# Fitting a minibinder to a DNA-packaging protein

A tyrosine sits where a helix gives way to a loop in our target, a DNA-packaging protein from Eubacteriales. The binding site takes in this ring, the loop that follows, and a second loop with its flanking helices. Facing them is a 91-residue, largely helical minibinder.

Target, possibly a single domain: MLEKIKLSMRITHNKLDYDISANIDACLCDLTRVGVVTAEKENDPLIIKSAELYCKWQYNYDGGAERYERAYVALRDSLSLCGDYNAK

Starting binder: SLSRRSRRRPTGPLDIAEDRLDRALERFNATARGDDGEEVTVESLKRAIREALVAVAEVQRVGAGESPTARRRAFWARQGRMLRNALKSLN

In silico complex, binder last:
């Protein structure tokens, strides 16, 4: 997951890996908070997309924090209602 | 949290301070990507982060005198936390 997020943000070094990983973990916690199952979904395309939007939101990527926040919240809330992703 | 994606013309001290924060955040992101061809180092990242933190402190100081919305204050606070966490991660 980390390397896919770095690729999306065009980061080619490892100097921010700890901070980016901490933000990915924060995203997974927020998904879990609203009932999305994240365990063993590191390679799930929608979980990866959620982390990508979350990180671009946090870092204000291309000045787009508001847009990324809206996209993240919309995807997160959609996943919380999806039977393949929610905790019953 | 409100971003500056909805661009306003900077017409007052708070708008100017927010524009400076946006530019400092852009410089941090450009530094993190290595956009200018310079080597990305721990020290170049720290410098960019510290400059952005100065911009956060200034926008919070100016904003205290202008009654900003909770959304604007939350955005500034989130950027400050992100920058402090990033700085700590480099030590």
């Amino acid at each position: 997951m980390l390397e896919k997020i770095k690729l999306s943000m065009r980061i080619t070094h490892n100097k921010l890996d700890y901070d980016i990983s901490a933000n990915i973990d924060a995203c997974l916690c927020d998904l879990t908070r609203v009932g999305v199952v994240t365990a063993e979904k590191e390679n799930d395309p929608l979980i990866i997309k959620s982390a990508e939007l979350y990180c671009k939101w946090q870092y204000n990527y291309d000045g787009g924090a508001e847009r990324y926040e809206r996209a993240y919240v919309a995807l997160r809330d959609s996943l919380s209602l999806c039977g393949d992703y929610n905790a019953k | 949290s409100l971003s500056r994606r909805s661009r306003r013309r900077p017409t007052g001290p708070l708008d100017i301070a927010e524009d400076r924060l946006d530019r400092a955040l852009e410089r941090f992101n450009a530094t993190a990507r290595g956009d200018d061809g310079e080597e990305v180092t721990v020290e170049s990242l720290k410098r960019a982060i510290r400059e952005a933190l100065v911009a956060v402190a200034e926008v919070q100081r100016v904003g205290a005198g202008e009654s900003p919305t909770a959304r604007r204050r939350a955005f500034w606070a989130r950027q400050g936390r992100m920058l402090r966490n990033a700085l700590k991660s480099l030590n």

All structures here are models, and the binding effects estimated from them have not been tested by experiment. Each mutant is compared with the parent, the best design so far.

## 1. R33P

Q: What happens when R33P puts proline in the binder's first helix?

A: Predicted affinity falls sharply. Arg33 lies against target Arg10 despite their like charges. Pro33 keeps that contact and adds backbone hydrogen bonding to target Thr12, but the binder shifts and its Leu25 leaves target Asn60. Proline may distort the helix, or the long arginine side chain may be missed.

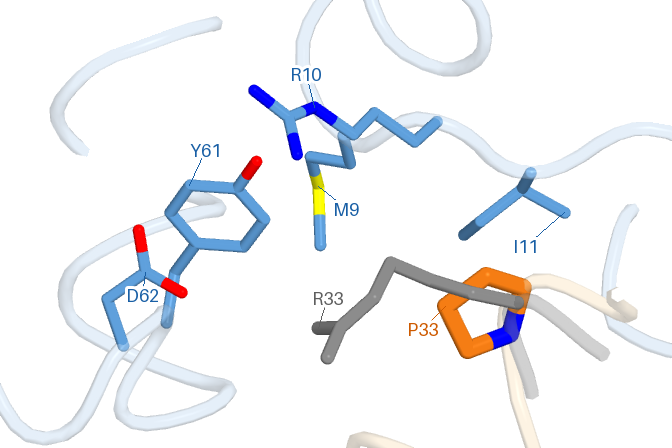
R33P is shown with the old side chain gray, the new one orange, and target Met9, Arg10, Ile11, Tyr61 and Asp62 blue. The close-ups each come from a single predicted structure, whose polar contacts are dashed; the text goes by what most predictions agree on, which may be fewer bonds.

## 2. L25K

Q: How does L25K, adding a charge to the first helix, fare?

A: It is predicted to diminish binding. Leu25 rests on target Asn60, whereas Lys25 hydrogen-bonds to the backbone of target Tyr59. Binder Met82 also gains contact with target Gln58. These gains may not repay the cost of drawing lysine partly out of water.

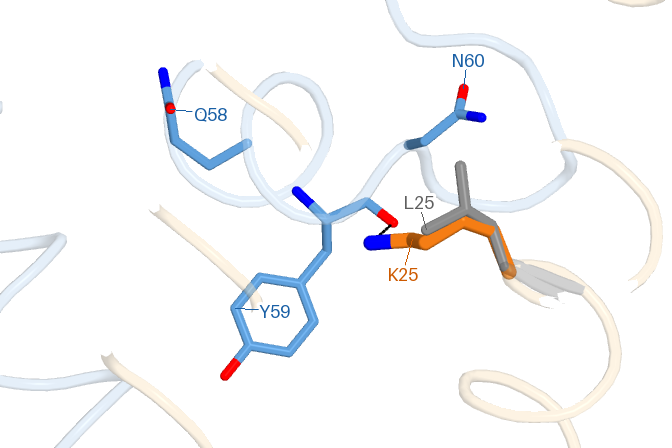
L25K appears beside target Gln58, Tyr59 and Asn60.

## 3. M82V and A86L

Q: What follows from pairing M82V and A86L in the third helix?

A: Predicted affinity falls steeply. Val82 keeps methionine's contact with target Tyr59 and adds Gln58. Leu86 trades alanine's backbone hydrogen bond to target Asp19 for packing against target Leu16 and Asp19, while binder Ser89 loses its Asp19 contact. The contacts do not clearly explain so large a drop.

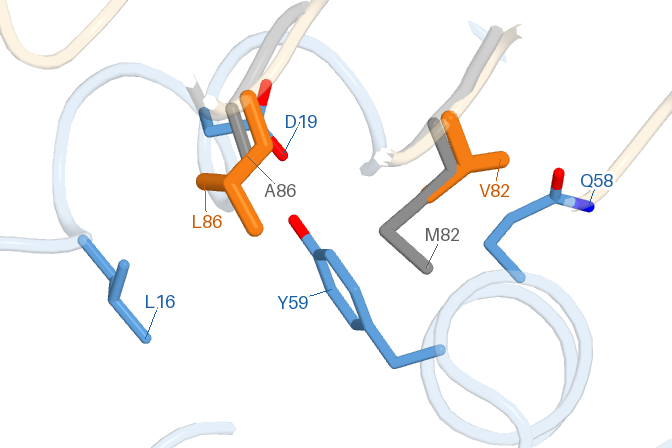
M82V and A86L are drawn with target Leu16, Asp19, Gln58 and Tyr59.

## 4. S1N

Q: What does S1N do at the binder's amino terminus?

A: Predicted affinity holds about steady, and the parent stays. Ser1 only grazes target Glu66, and Asn1 finds no lasting partner. Binder Leu25 also leaves target Asn60, suggesting that this contact is dispensable.

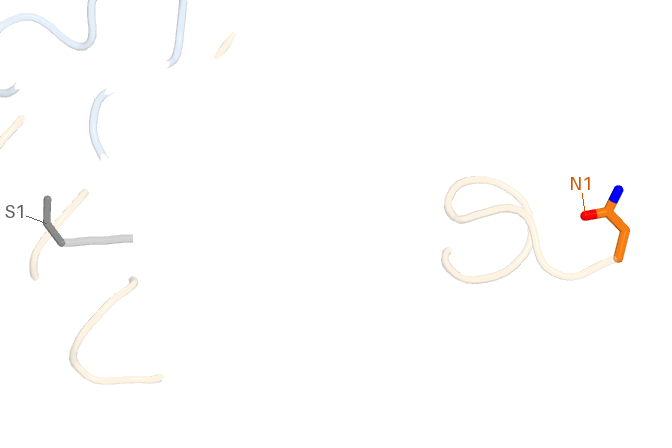
S1N is shown with the old binder superimposed on the new pose.

## 5. R71H and S89L

Q: How does the third helix take R71H together with S89L?

A: The pair is predicted to diminish binding greatly. Arg71 brushes target Glu66 and Glu69, while His71 brushes only Glu66. Leu89 meets target Tyr18 and Asp19, as serine does. Losing positive charge near glutamates could hurt, as could placing a greasy group beside aspartate, but neither mutation is tested alone.

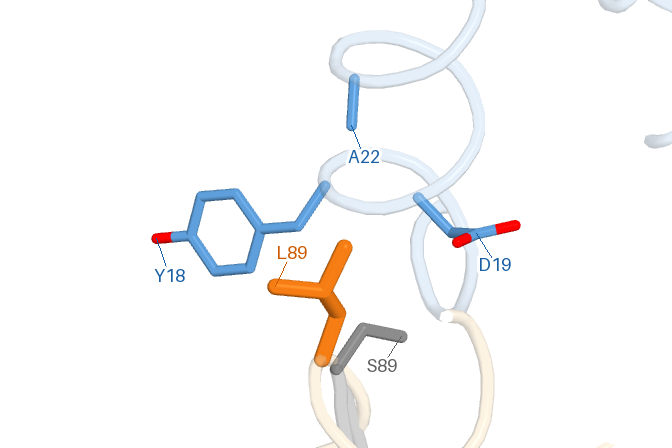
S89L sits alongside target Tyr18, Asp19 and Ala22.

## 6. R5V

Q: What comes of R5V, which removes a charge from the binder's opening loop?

A: Predicted binding is essentially unchanged, so the mutation is not kept. Neither arginine nor valine holds a stable contact with the target here.

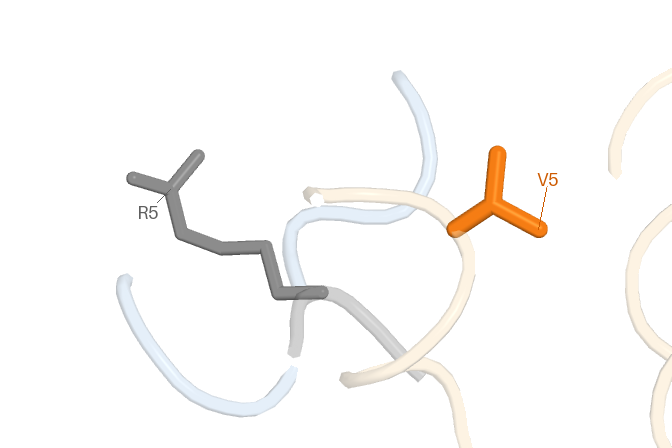
R5V is shown with the old binder overlaid on the new pose.

## 7. S3N and A86V

Q: What if S3N in that loop accompanies A86V in the third helix?

A: Predicted affinity rises, and this mutant becomes the parent. Ser3 skims target Gly63, whereas Asn3 settles against target Glu66. Val86 packs against target Asp19 in place of alanine's backbone hydrogen bond. Binder Leu25 and Ser89 loosen from target Asn60 and Asp19, respectively. The slightly larger side chains may fit the surface better, though either could be responsible.

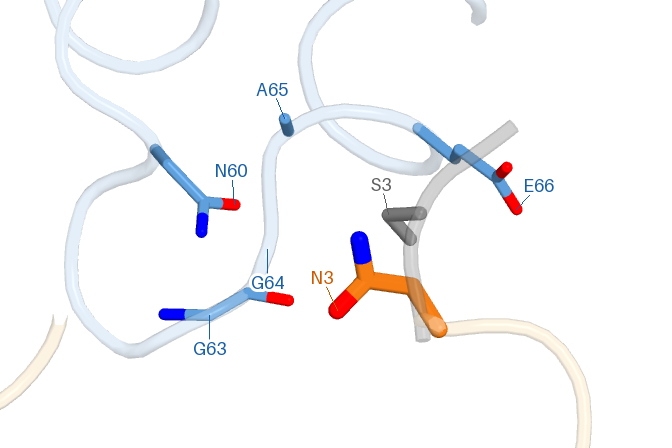
S3N appears near target Asn60, Gly63, Ala65 and Glu66, with the old binder laid onto the new pose.

## 8. L25Q and Q79I

Q: How do L25Q in the first helix and Q79I in the third work out?

A: Together they are predicted to diminish binding. Both old residues touch the target only lightly. Gln25 now hydrogen-bonds to target Asn60, Ile79 leans on it, and binder Arg78 bonds to the backbone of target Gln58. However, binder Phe75 leaves Asn60, and the parent's salt bridge from Arg33 to target Asp62 breaks. Those losses may outweigh the gains.

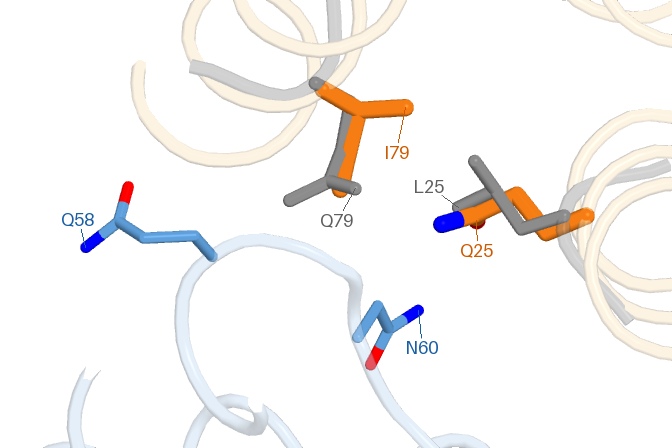
Q79I and L25Q are pictured with target Gln58 and Asn60.

## 9. L45I

Q: What is the effect of L45I, swapping isomers in the second helix?

A: Predicted affinity falls. Both side chains lie against target Lys15 and Leu16, and binder Ser89 even regains target Asp19, so the contacts offer no explanation. Isoleucine branches closer to the backbone, which may suit this helix less well.

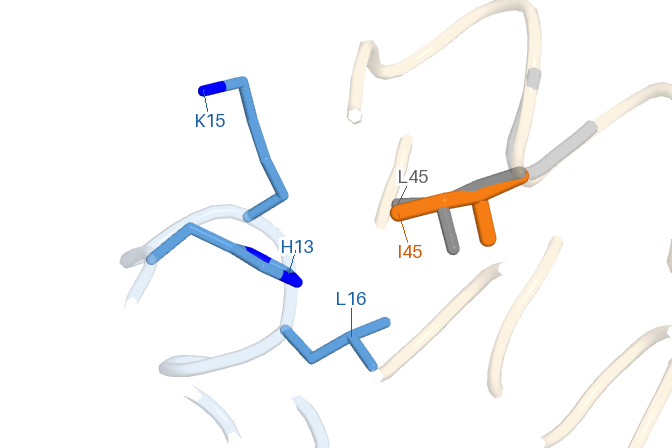
L45I faces target His13, Lys15 and Leu16.

## 10. N29L and A32H

Q: Where do N29L and A32H, a turn apart in the first helix, lead?

A: Predicted affinity falls sharply. In the parent, Asn29 hydrogen-bonds to the backbone of target Tyr59 and Asn60, and the Ala32 backbone bonds to target His13. The mutant cannot be placed reliably on the target. Leucine lacks asparagine's hydrogen-bonding amide, a plausible cause, although histidine may contribute.

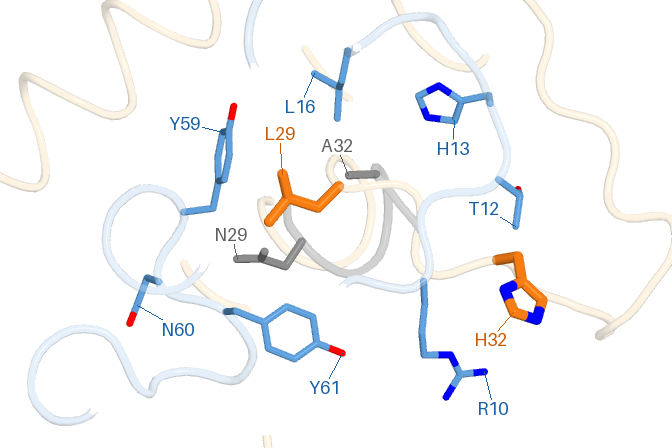
N29L and A32H are drawn among target Arg10, His13, Leu16, Tyr59, Asn60 and Tyr61.

## 11. R33G and R78L

Q: What happens when R33G and R78L replace arginines in the first and third helices?

A: This is predicted to diminish binding severely, and the mutant's docking is uncertain. Glycine cannot reproduce Arg33's packing against target Arg10 or its salt bridge to target Asp62, and it tends to loosen helices. Arg78 only grazes target Trp57 and Gln58, but its replacement may matter too.

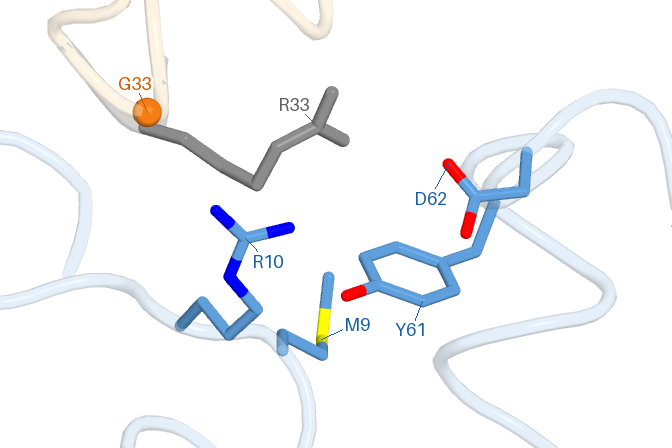
R33G is overlaid on the parent's pose beside target Met9, Arg10, Tyr61 and Asp62.

## 12. A32L and S89F

Q: How does a mutant fare with A32L in the first helix and S89F in the third?

A: Its predicted affinity falls far below the parent's, and no trustworthy arrangement of the complex emerges. In the parent, Ala32 bonds through its backbone to target His13, and Ser89 skims target Tyr18 and Asp19. Either larger side chain might fit poorly, and the pair cannot tell us which.

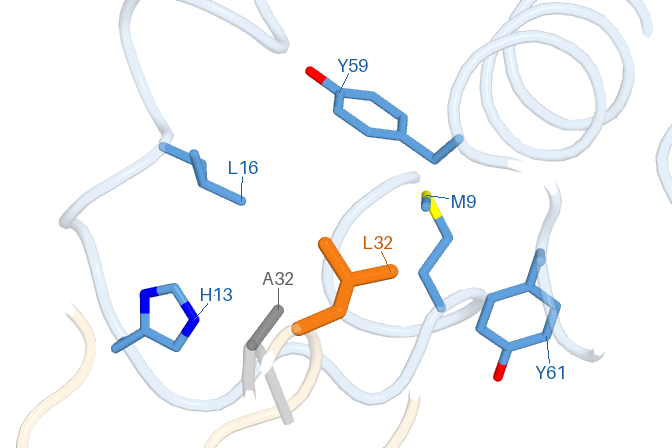
A32L appears with target Met9, His13, Leu16, Tyr59 and Tyr61.

## 13. A32M

Q: What does A32M do in the first helix?

A: It is predicted to boost binding, and the mutant becomes the parent. Met32 keeps the backbone bond to target His13 and adds packing against target Ile11, Leu16 and Tyr59. Its flexible, unbranched chain probably fills a hydrophobic hollow that alanine cannot reach. Nearby, binder Asn29 switches a hydrogen bond from the backbone of target Asn60 to that of Asp62, and binder Arg33 gains contact with target Tyr61.

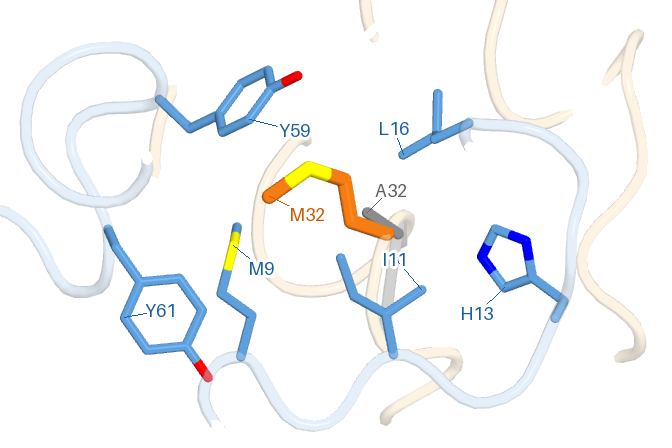
A32M is shown among target Met9, Ile11, His13, Leu16, Tyr59 and Tyr61.

## 14. N29Q

Q: What if N29Q lengthens this first-helix side chain by one carbon?

A: Predicted affinity falls. Gln29 keeps asparagine's bonds to the backbone of target Tyr59 and Asp62 and adds Asn60, but binder Arg33 loses target Tyr61. The longer chain may cost more to hold still, or may nudge its neighbors out of place.

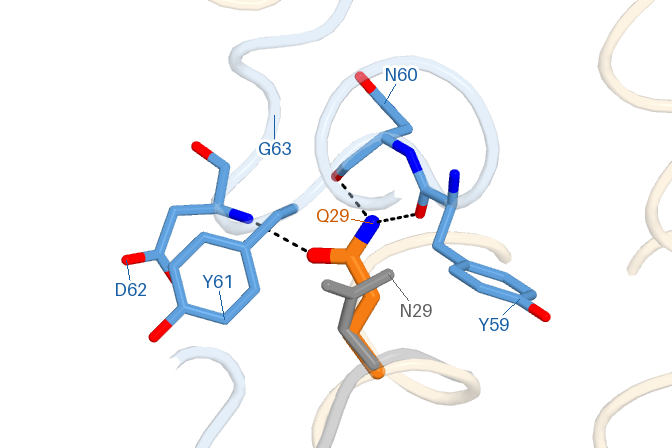
N29Q lies beside target Tyr59, Asn60, Tyr61, Asp62 and Gly63.

## 15. M32R and R78Q

Q: What results from M32R in the first helix with R78Q in the third?

A: The combination is predicted to diminish binding greatly. Arg32 retains the contacts with target Ile11, His13 and Leu16, but exchanges packing on Tyr59 for a bond to its backbone. Binder Asn29 trades target Tyr59 and Asp62 for Asn60, and binder Arg33 loses target Tyr61.

Whereas Arg78 brushes target Trp57, Gln78 hydrogen-bonds to target Gln58, as does binder Gln79, and binder Phe75 reaches target Ala65. A charge in the hydrophobic hollow may outweigh these gains, though the mutations are not separated.

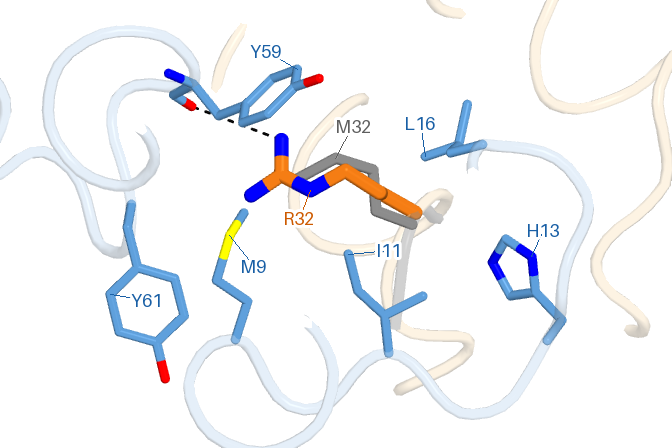
M32R is drawn with target Met9, Ile11, His13, Leu16, Tyr59 and Tyr61.

## 16. N29A

Q: How does shortening a first-helix side chain through N29A play out?

A: Predicted affinity falls steeply. Asn29 bonds to the backbone of target Tyr59 and Asp62, while Ala29 makes no lasting contact. With no second mutation involved, this points to the amide as an anchor.

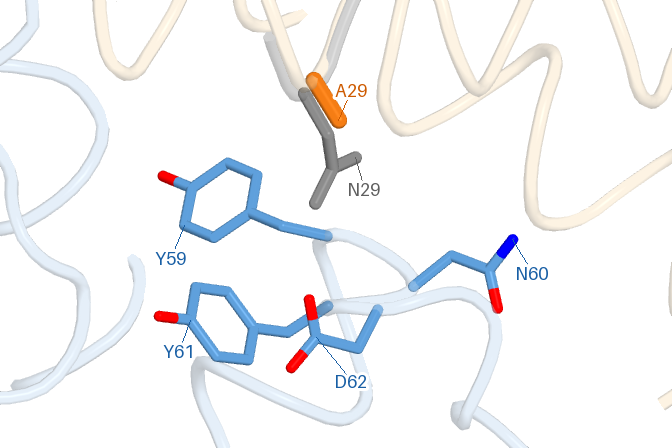
N29A appears next to target Tyr59, Asn60, Tyr61 and Asp62.

## 17. R33L and L45Y

Q: What do R33L in the first helix and L45Y in the second bring?

A: They are predicted to diminish binding drastically, leaving the binder's placement in doubt. Leucine cannot form Arg33's salt bridge to target Asp62 and may not match its packing against target Arg10 and Tyr61. Tyrosine may be too large where Leu45 meets target Lys15 and Leu16. Either or both could be responsible.

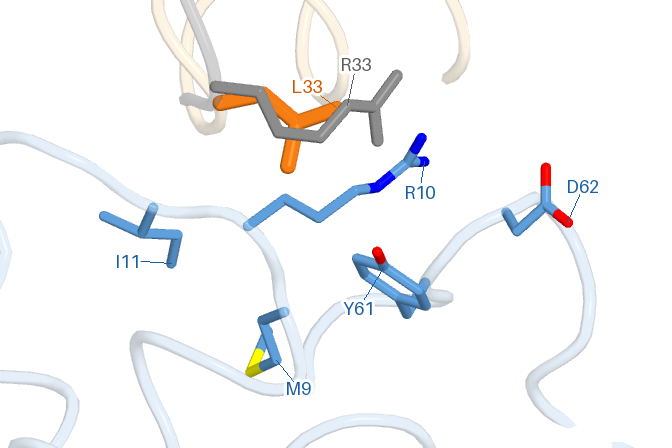
R33L is pictured with target Met9, Arg10, Ile11, Tyr61 and Asp62.

## What this target wants

The best design is mutant 13, carrying S3N, A32M and A86V. Its predicted binding is far better than the starting binder's, and its interface is modeled with confidence.

Final binder: SLNRRSRRRPTGPLDIAEDRLDRALERFNATMRGDDGEEVTVESLKRAIREALVAVAEVQRVGAGESPTARRRAFWARQGRMLRNVLKSLN

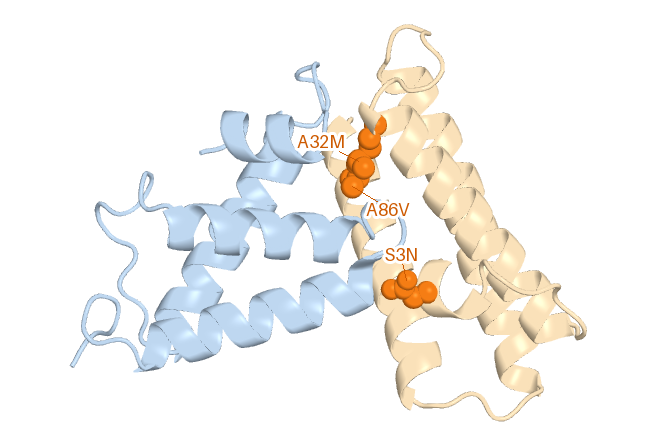
The final complex shows the target in pale blue and the binder in pale orange, with side chains changed from the start as orange spheres.

The predictions favor an interface built on the binder's first helix. Position 29 calls for asparagine, whose short amide bonds to the target backbone at Tyr59 and Asp62. Position 32 suits a flexible hydrophobic methionine against target Ile11, Leu16 and Tyr59. Arginine at 33 pairs with target Asp62 and lies against Arg10 and Tyr61, although only proline is tested alone in its place.

Around this core, the models prefer leucine to isoleucine at binder position 45, against target Lys15 and Leu16. Hydrophobic binder residues Val40, Phe75, Met82 and Val86 cover target His13, Asn60, Tyr59 and Asp19, respectively, and binder Arg71 forms a salt bridge with target Glu66.

The predictions argue against shortening or lengthening binder Asn29, and against proline at 33 or lysine at 25. A charge at 32 and bulk at 89 also look unfavorable, though that evidence comes only from paired mutations.